Substitutions in a nanobody modelled against UPF0235 protein A3E88_03555

The starting design is a 122-residue nanobody, modelled with its CDR3 loop lying along a strand of UPF0235 protein A3E88_03555 from Legionellales bacterium RIFCSPHIGHO2_12_FULL_35_11. Every structure and binding outcome here is a computational estimate, and none has been measured.

Target sequence: MKSDLQLKIYLQPGAKKSEIVGKHGECVKIKVQSQPVDGKANEALINFLSEKFSIAKSSISITAGLKSRFKTICIKNCDEQCGIQIQKILNGEL

Starting nanobody: QVQLQESGGGLVQAGGSLRLSCAASGSISSSDLMGWYRQAPGKEREFVATISYGGSTDYADSVKGRFTISRDNAKNTVYLQMNSLKPEDTAVYYCAVAEPLGGPVLWRIAYWGQGTQVTVSS

Residues are numbered sequentially along each chain, without an antibody numbering scheme. In CDR3, V105, W107 and I109 form backbone hydrogen bonds with target K8, Q6 and D4, much as neighbouring strands pair in a sheet. Binder L106 nestles among target strand residues L5 and L7 and helix residues I86, Q87 and L90, while binder R108 hydrogen-bonds to target S3 and lies against L5.

Outside CDR3, binder Y37 hydrogen-bonds to target Q6, D58 to target T72, and D61 to the backbone of target G65 and L66. Binder E44 forms a salt bridge with target K76, and binder F47 covers target T63 and A64. Each variant carries substitutions in the nanobody and is compared with the working design, the best so far.

The first variant, L106I+W107S+I109K in CDR3, is predicted to weaken binding sharply. It yields no reliable bound structure, so its contacts are unknown. Reshaping the leucine beside the target helix and replacing the hydrophobic side chains at target Q6 and D4 with polar ones may disturb the strand pairing, but the effects cannot be separated.

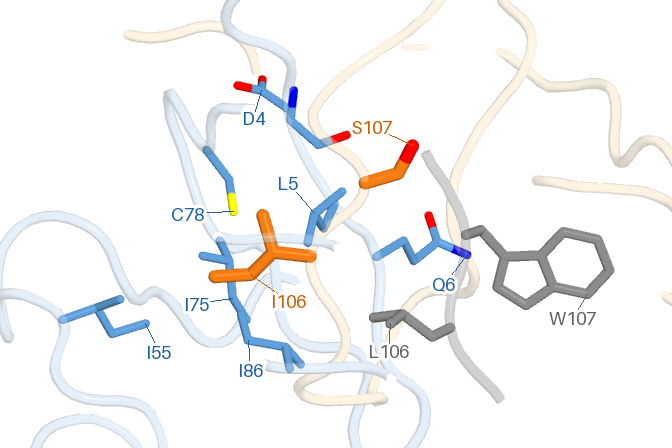
L106I and W107S laid onto the earlier design's pose near target D4, L5, Q6 and I86, with old side chains gray, new ones orange and target residues blue. Only one of the repeated predictions is pictured each time, with dashes for its possible hydrogen bonds; a bond that most other predictions lack is treated as absent in the text.

With Y59G+L106F, predicted affinity falls. Position 59 in CDR2 only grazes target A64 before and after. F106 meets the same target residues as leucine, while binder V105 shifts from target L7 to E26. The ring may crowd its neighbour, or glycine may loosen CDR2. The starting design remains the working design.

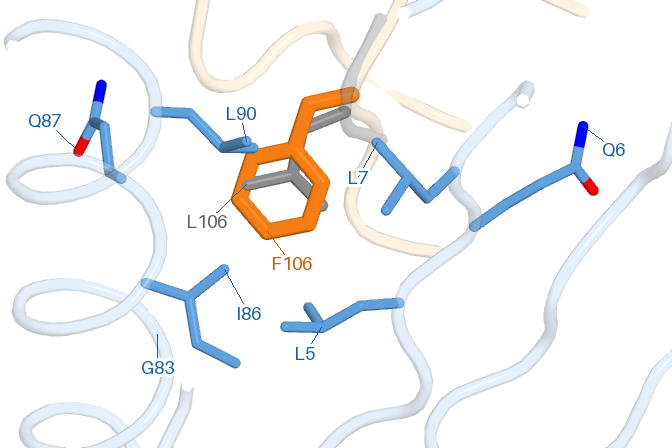
L106F with target L5, L7, I86, Q87 and L90.

E99K+W107Y, both in CDR3, is predicted to strengthen binding. Neither residue at 99 touches the target consistently. Y107 keeps the backbone bond to target Q6 but loses tryptophan's close contact with it, and binder R108 gains hydrogen bonds to the backbone of target C78 and D79. The loop may settle better, or the charge reversal may suit the acidic target residues nearby. Both substitutions enter the working design.

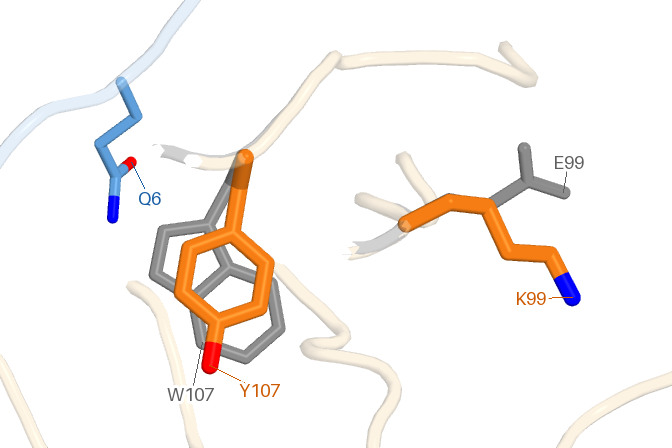
The W107Y and E99K variant with target Q6.

For Y107R+I109Q, predicted affinity drops steeply, and the nanobody cannot be placed with confidence. Both positions had paired with the target backbone, at Q6 and D4. Flexible polar side chains may support that pairing less well than tyrosine and isoleucine, both common in sheets.

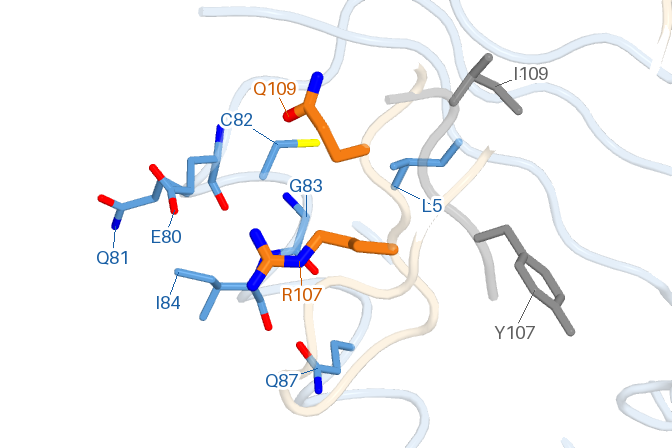
Y107R and I109Q laid onto the earlier design's pose, with target L5, E80, G83 and Q87.

V105M alone raises predicted affinity. Valine lay against target L7, C27 and V28, whereas methionine touches K23 and C27 and keeps the backbone bond to K8. Binder P104 also comes to rest on target E26. The flexible side chain may fit this surface more comfortably, though no single contact clearly explains the gain. M105 joins the working design.

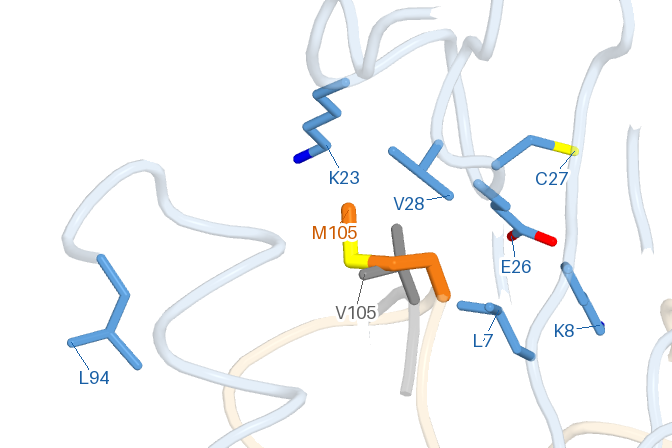
V105M with target L7, K8, K23, E26, C27 and V28.

L101T+I109W leaves predicted affinity about the same. In CDR3, T101 hydrogen-bonds to target Q87, which leucine only skimmed. W109 retains the contacts with target D4 and both touches and hydrogen-bonds to Q6. However, binder M105 loses its backbone bond to target K8, and P104 leaves target E26. Gains and losses plausibly cancel, and the working design is unchanged.

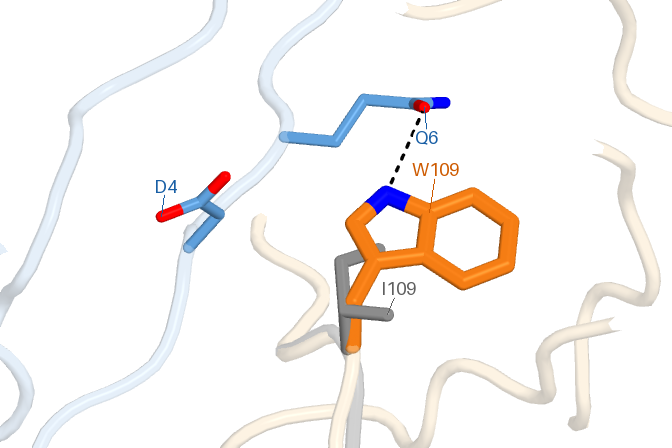
I109W with target D4 and Q6.

P104Y+R108L is predicted to weaken binding. Y104 gives up proline's contact with target E26 and just brushes K23. L108 touches target L5 and E80 but cannot make arginine's hydrogen bonds to S3, C78 and D79. Binder L101 gains contact with target G83, while M105 leaves target K23. The lost bonds or the loss of proline's rigidity could each contribute.

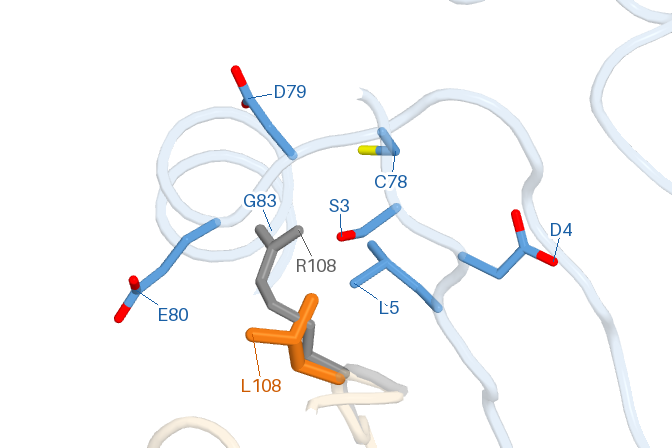
R108L with target S3, L5, C78, D79 and E80.

Predicted affinity falls with L33S+G102T+R108K. In CDR1, S33 loses leucine's faint contact with target Q6. In CDR3, T102 adds a hydrogen bond to target N91, and L101 settles against target Q87. K108 still lies along target S3 and L5 but makes none of arginine's hydrogen bonds, a loss that may outweigh the additions.

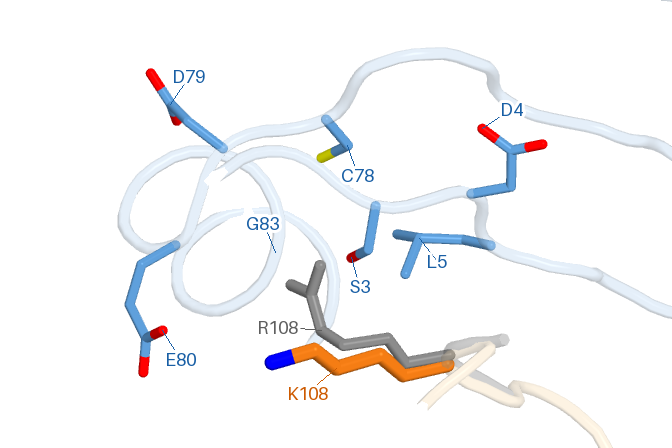
R108K with target S3, L5, C78 and D79.

Y59D+L106H brings a large fall in predicted affinity, with no dependable model of the complex. Y59 had little contact with the target, whereas L106 sat among target L5, L7, I86 and L90. Polar histidine probably suits that hydrophobic patch poorly, although the new charge in CDR2 may also matter.

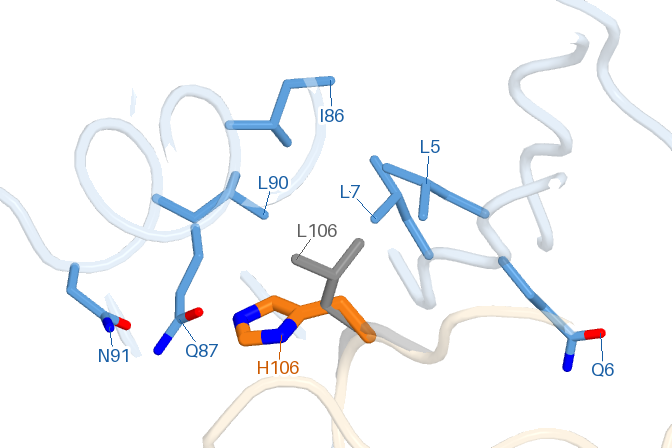
L106H with target L5, L7, I86, Q87 and L90.

On its own, Y107S is predicted to weaken binding. The backbone bond to target Q6 survives, so the contacts do not explain the result. One inference is that an aromatic side chain helps hold CDR3 in the shape needed for pairing. The working design keeps Y107.

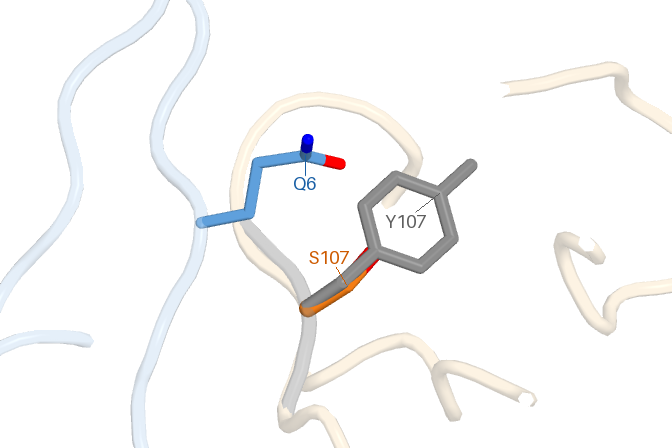
Y107S with target Q6.

S56K+R108H+I109T is predicted to weaken binding greatly. K56 in CDR2 forms a salt bridge with target E26, which serine hardly reached, and framework R45 gains contacts with target M1, K2 and D4. H108 hydrogen-bonds to target S3 and the backbone of C78 and E80, but leaves L5. T109 keeps its backbone bond to target D4 without isoleucine's close fit, and binder L106 loses target I86. The new polar contacts apparently fail to make up for the lost hydrophobic ones.

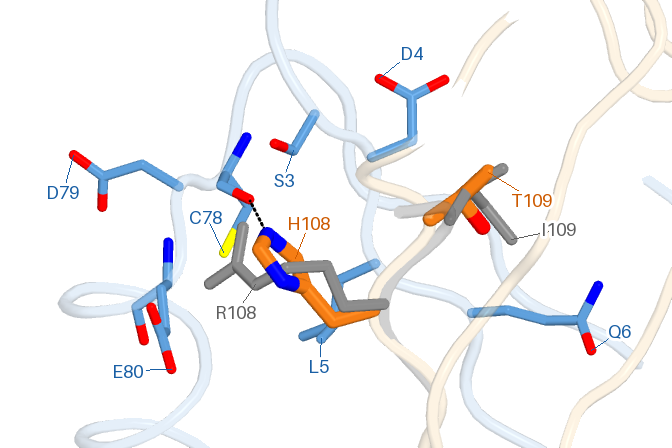
R108H and I109T with target S3, D4, L5, C78, D79 and E80.

With R108K as the only substitution, predicted affinity falls. Lysine preserves the positive charge and the contact with target S3 and L5, but loses the hydrogen bonds to S3 and the C78 and D79 backbone. Charge alone is therefore not enough, and arginine's broad, flat guanidinium group probably fits this site better.

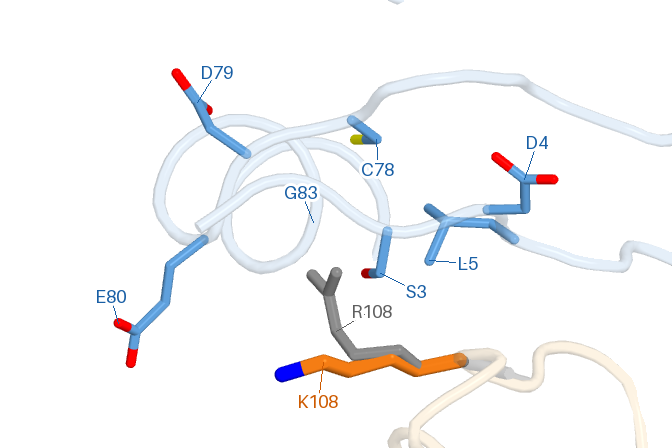
R108K with target S3, L5, C78, D79 and E80.

L33F in CDR1 lowers predicted affinity. Leucine grazed target Q6, and phenylalanine only grazes Q6 and K8. Binder D58 gains a salt bridge with target K8, but binder D61, P104 and M105 lose contact with target A64, E26 and K23, respectively. The larger ring may nudge the nanobody out of position.

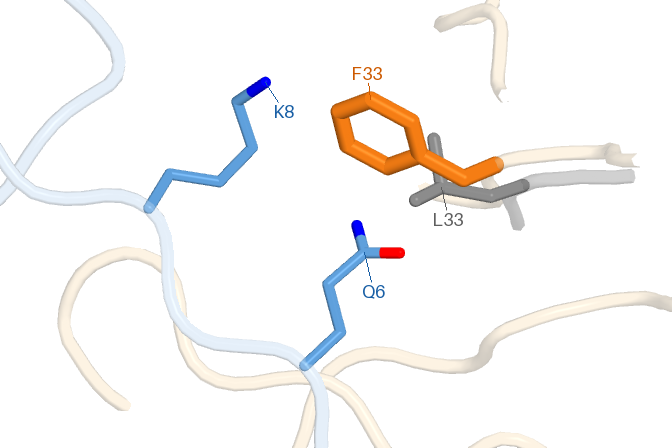
L33F with target Q6 and K8.

Predicted affinity holds roughly steady with M105T. Threonine keeps the backbone bond to target K8 and the contact with C27, trading K23 for E26 and V28. Neither length nor contact with K23 seems essential, and the contacts leave unclear why similarly shaped valine fared worse than methionine. M105 stays in the working design.

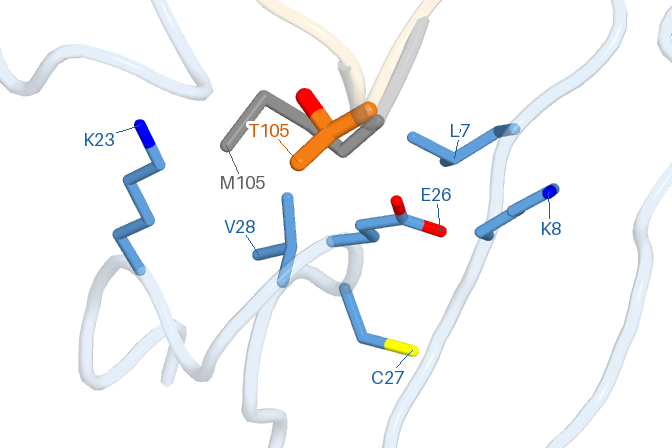
M105T with target K8, K23, E26, C27 and V28.

D58H+R108H is predicted to weaken binding severely, and no trustworthy bound arrangement emerges. The variant replaces both the CDR2 aspartate bonded to target T72 and the arginine bonded to target S3, C78 and D79. Disturbing separate anchors together may be too costly, but the share of each is unknown.

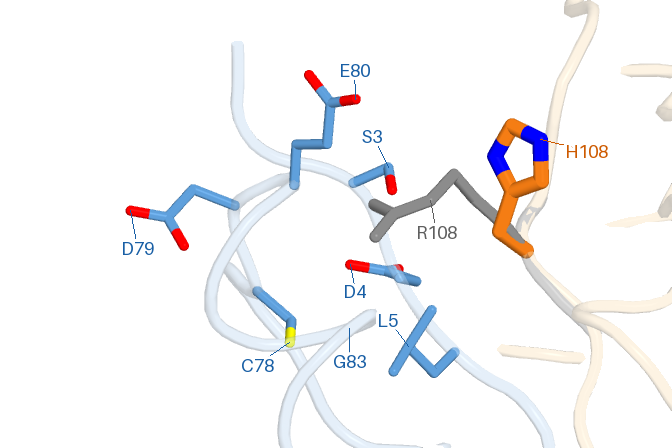
R108H with target S3, L5, C78 and D79.

With L101V+Y107E, predicted affinity falls a long way. V101 makes firmer contact with target Q87 than leucine did, E107 retains the backbone bond to target Q6, and binder P104 loses target E26. These modest shifts do not account for so large a fall. Losing the aromatic ring is a plausible contributor, since serine at 107 also lowered predicted affinity.

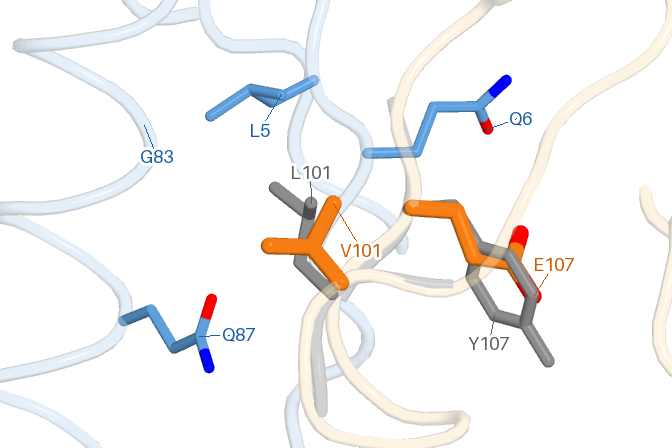
Y107E and L101V with target L5, Q6, G83 and Q87.

P100S+R108F+I109V, all in CDR3, is predicted to strengthen binding. Position 100 has no lasting target contact before or after. F108 gives up arginine's hydrogen bonds and spreads across target S3, L5, D79 and E80. V109 keeps the contacts with target D4 and adds a hydrogen bond from its backbone to S3. Binder K99 now forms a salt bridge with target E80, L101 meets target G83, and D61 pairs with the backbone of target T63, although L106 loses target L5 and L90. A flat ring and a less constrained loop may allow a better overall fit, but no substitution can be credited alone. All three enter the working design.

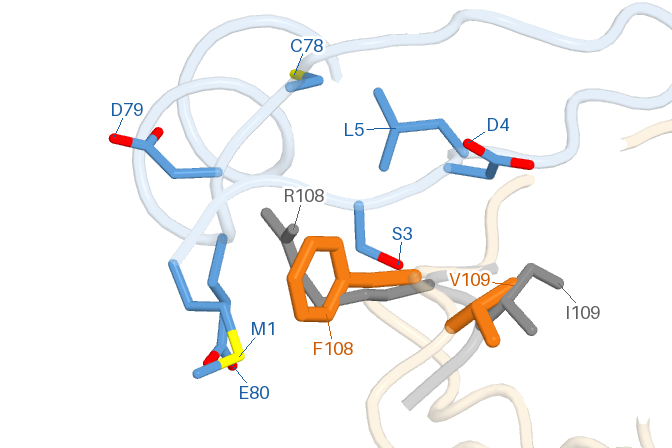
R108F and I109V with target S3, D4, L5, D79 and E80.

That working design is the best overall. It carries E99K+P100S+V105M+W107Y+R108F+I109V, and its predicted affinity is far above that of the starting design, with a confidently modelled interface.

Final nanobody: QVQLQESGGGLVQAGGSLRLSCAASGSISSSDLMGWYRQAPGKEREFVATISYGGSTDYADSVKGRFTISRDNAKNTVYLQMNSLKPEDTAVYYCAVAKSLGGPMLYFVAYWGQGTQVTVSS

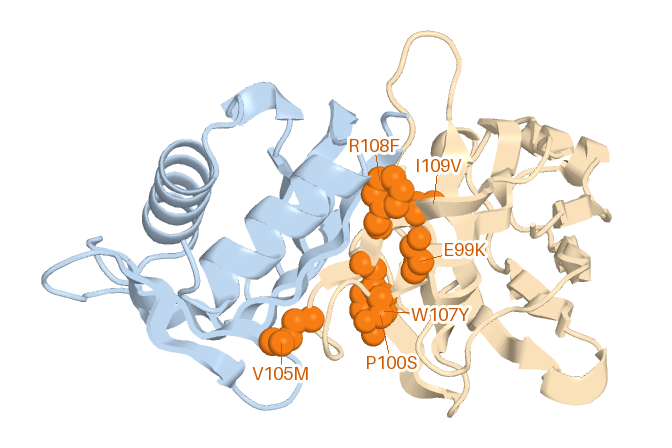
The whole final complex, with the target pale blue, the binder pale orange and side chains that differ from the start as orange spheres.

Against this target, the predictions favor a CDR3 whose positions 105, 107 and 109 pair with the backbone of target K8, Q6 and D4. Methionine or threonine serves at 105, and an aromatic residue is preferred at 107. Position 109 does best with a hydrophobic residue, as variants with lysine, glutamine or threonine there fared badly, though always alongside other substitutions.

Between those positions, the predictions favor leucine at 106, facing target L7, I86 and Q87, although its alternatives were only tried in combinations. At 108 they favor a broad, flat group over target S3 and L5: arginine with its hydrogen bonds, or phenylalanine together with S100 and V109. In that combination, binder K99 also reaches target E80. Outside CDR3, the best design retains binder D58 at target T72, and F47 and D61 along target T63 to L66.

The clearest things to avoid are serine at 107, lysine at 108 and phenylalanine at 33, each predicted to weaken binding by itself. Charged residues at 107 and histidine at 106 or 108 are also suspect. New hydrogen bonds or salt bridges are not expected to help when they come at the expense of the fit of CDR3 along the target strand.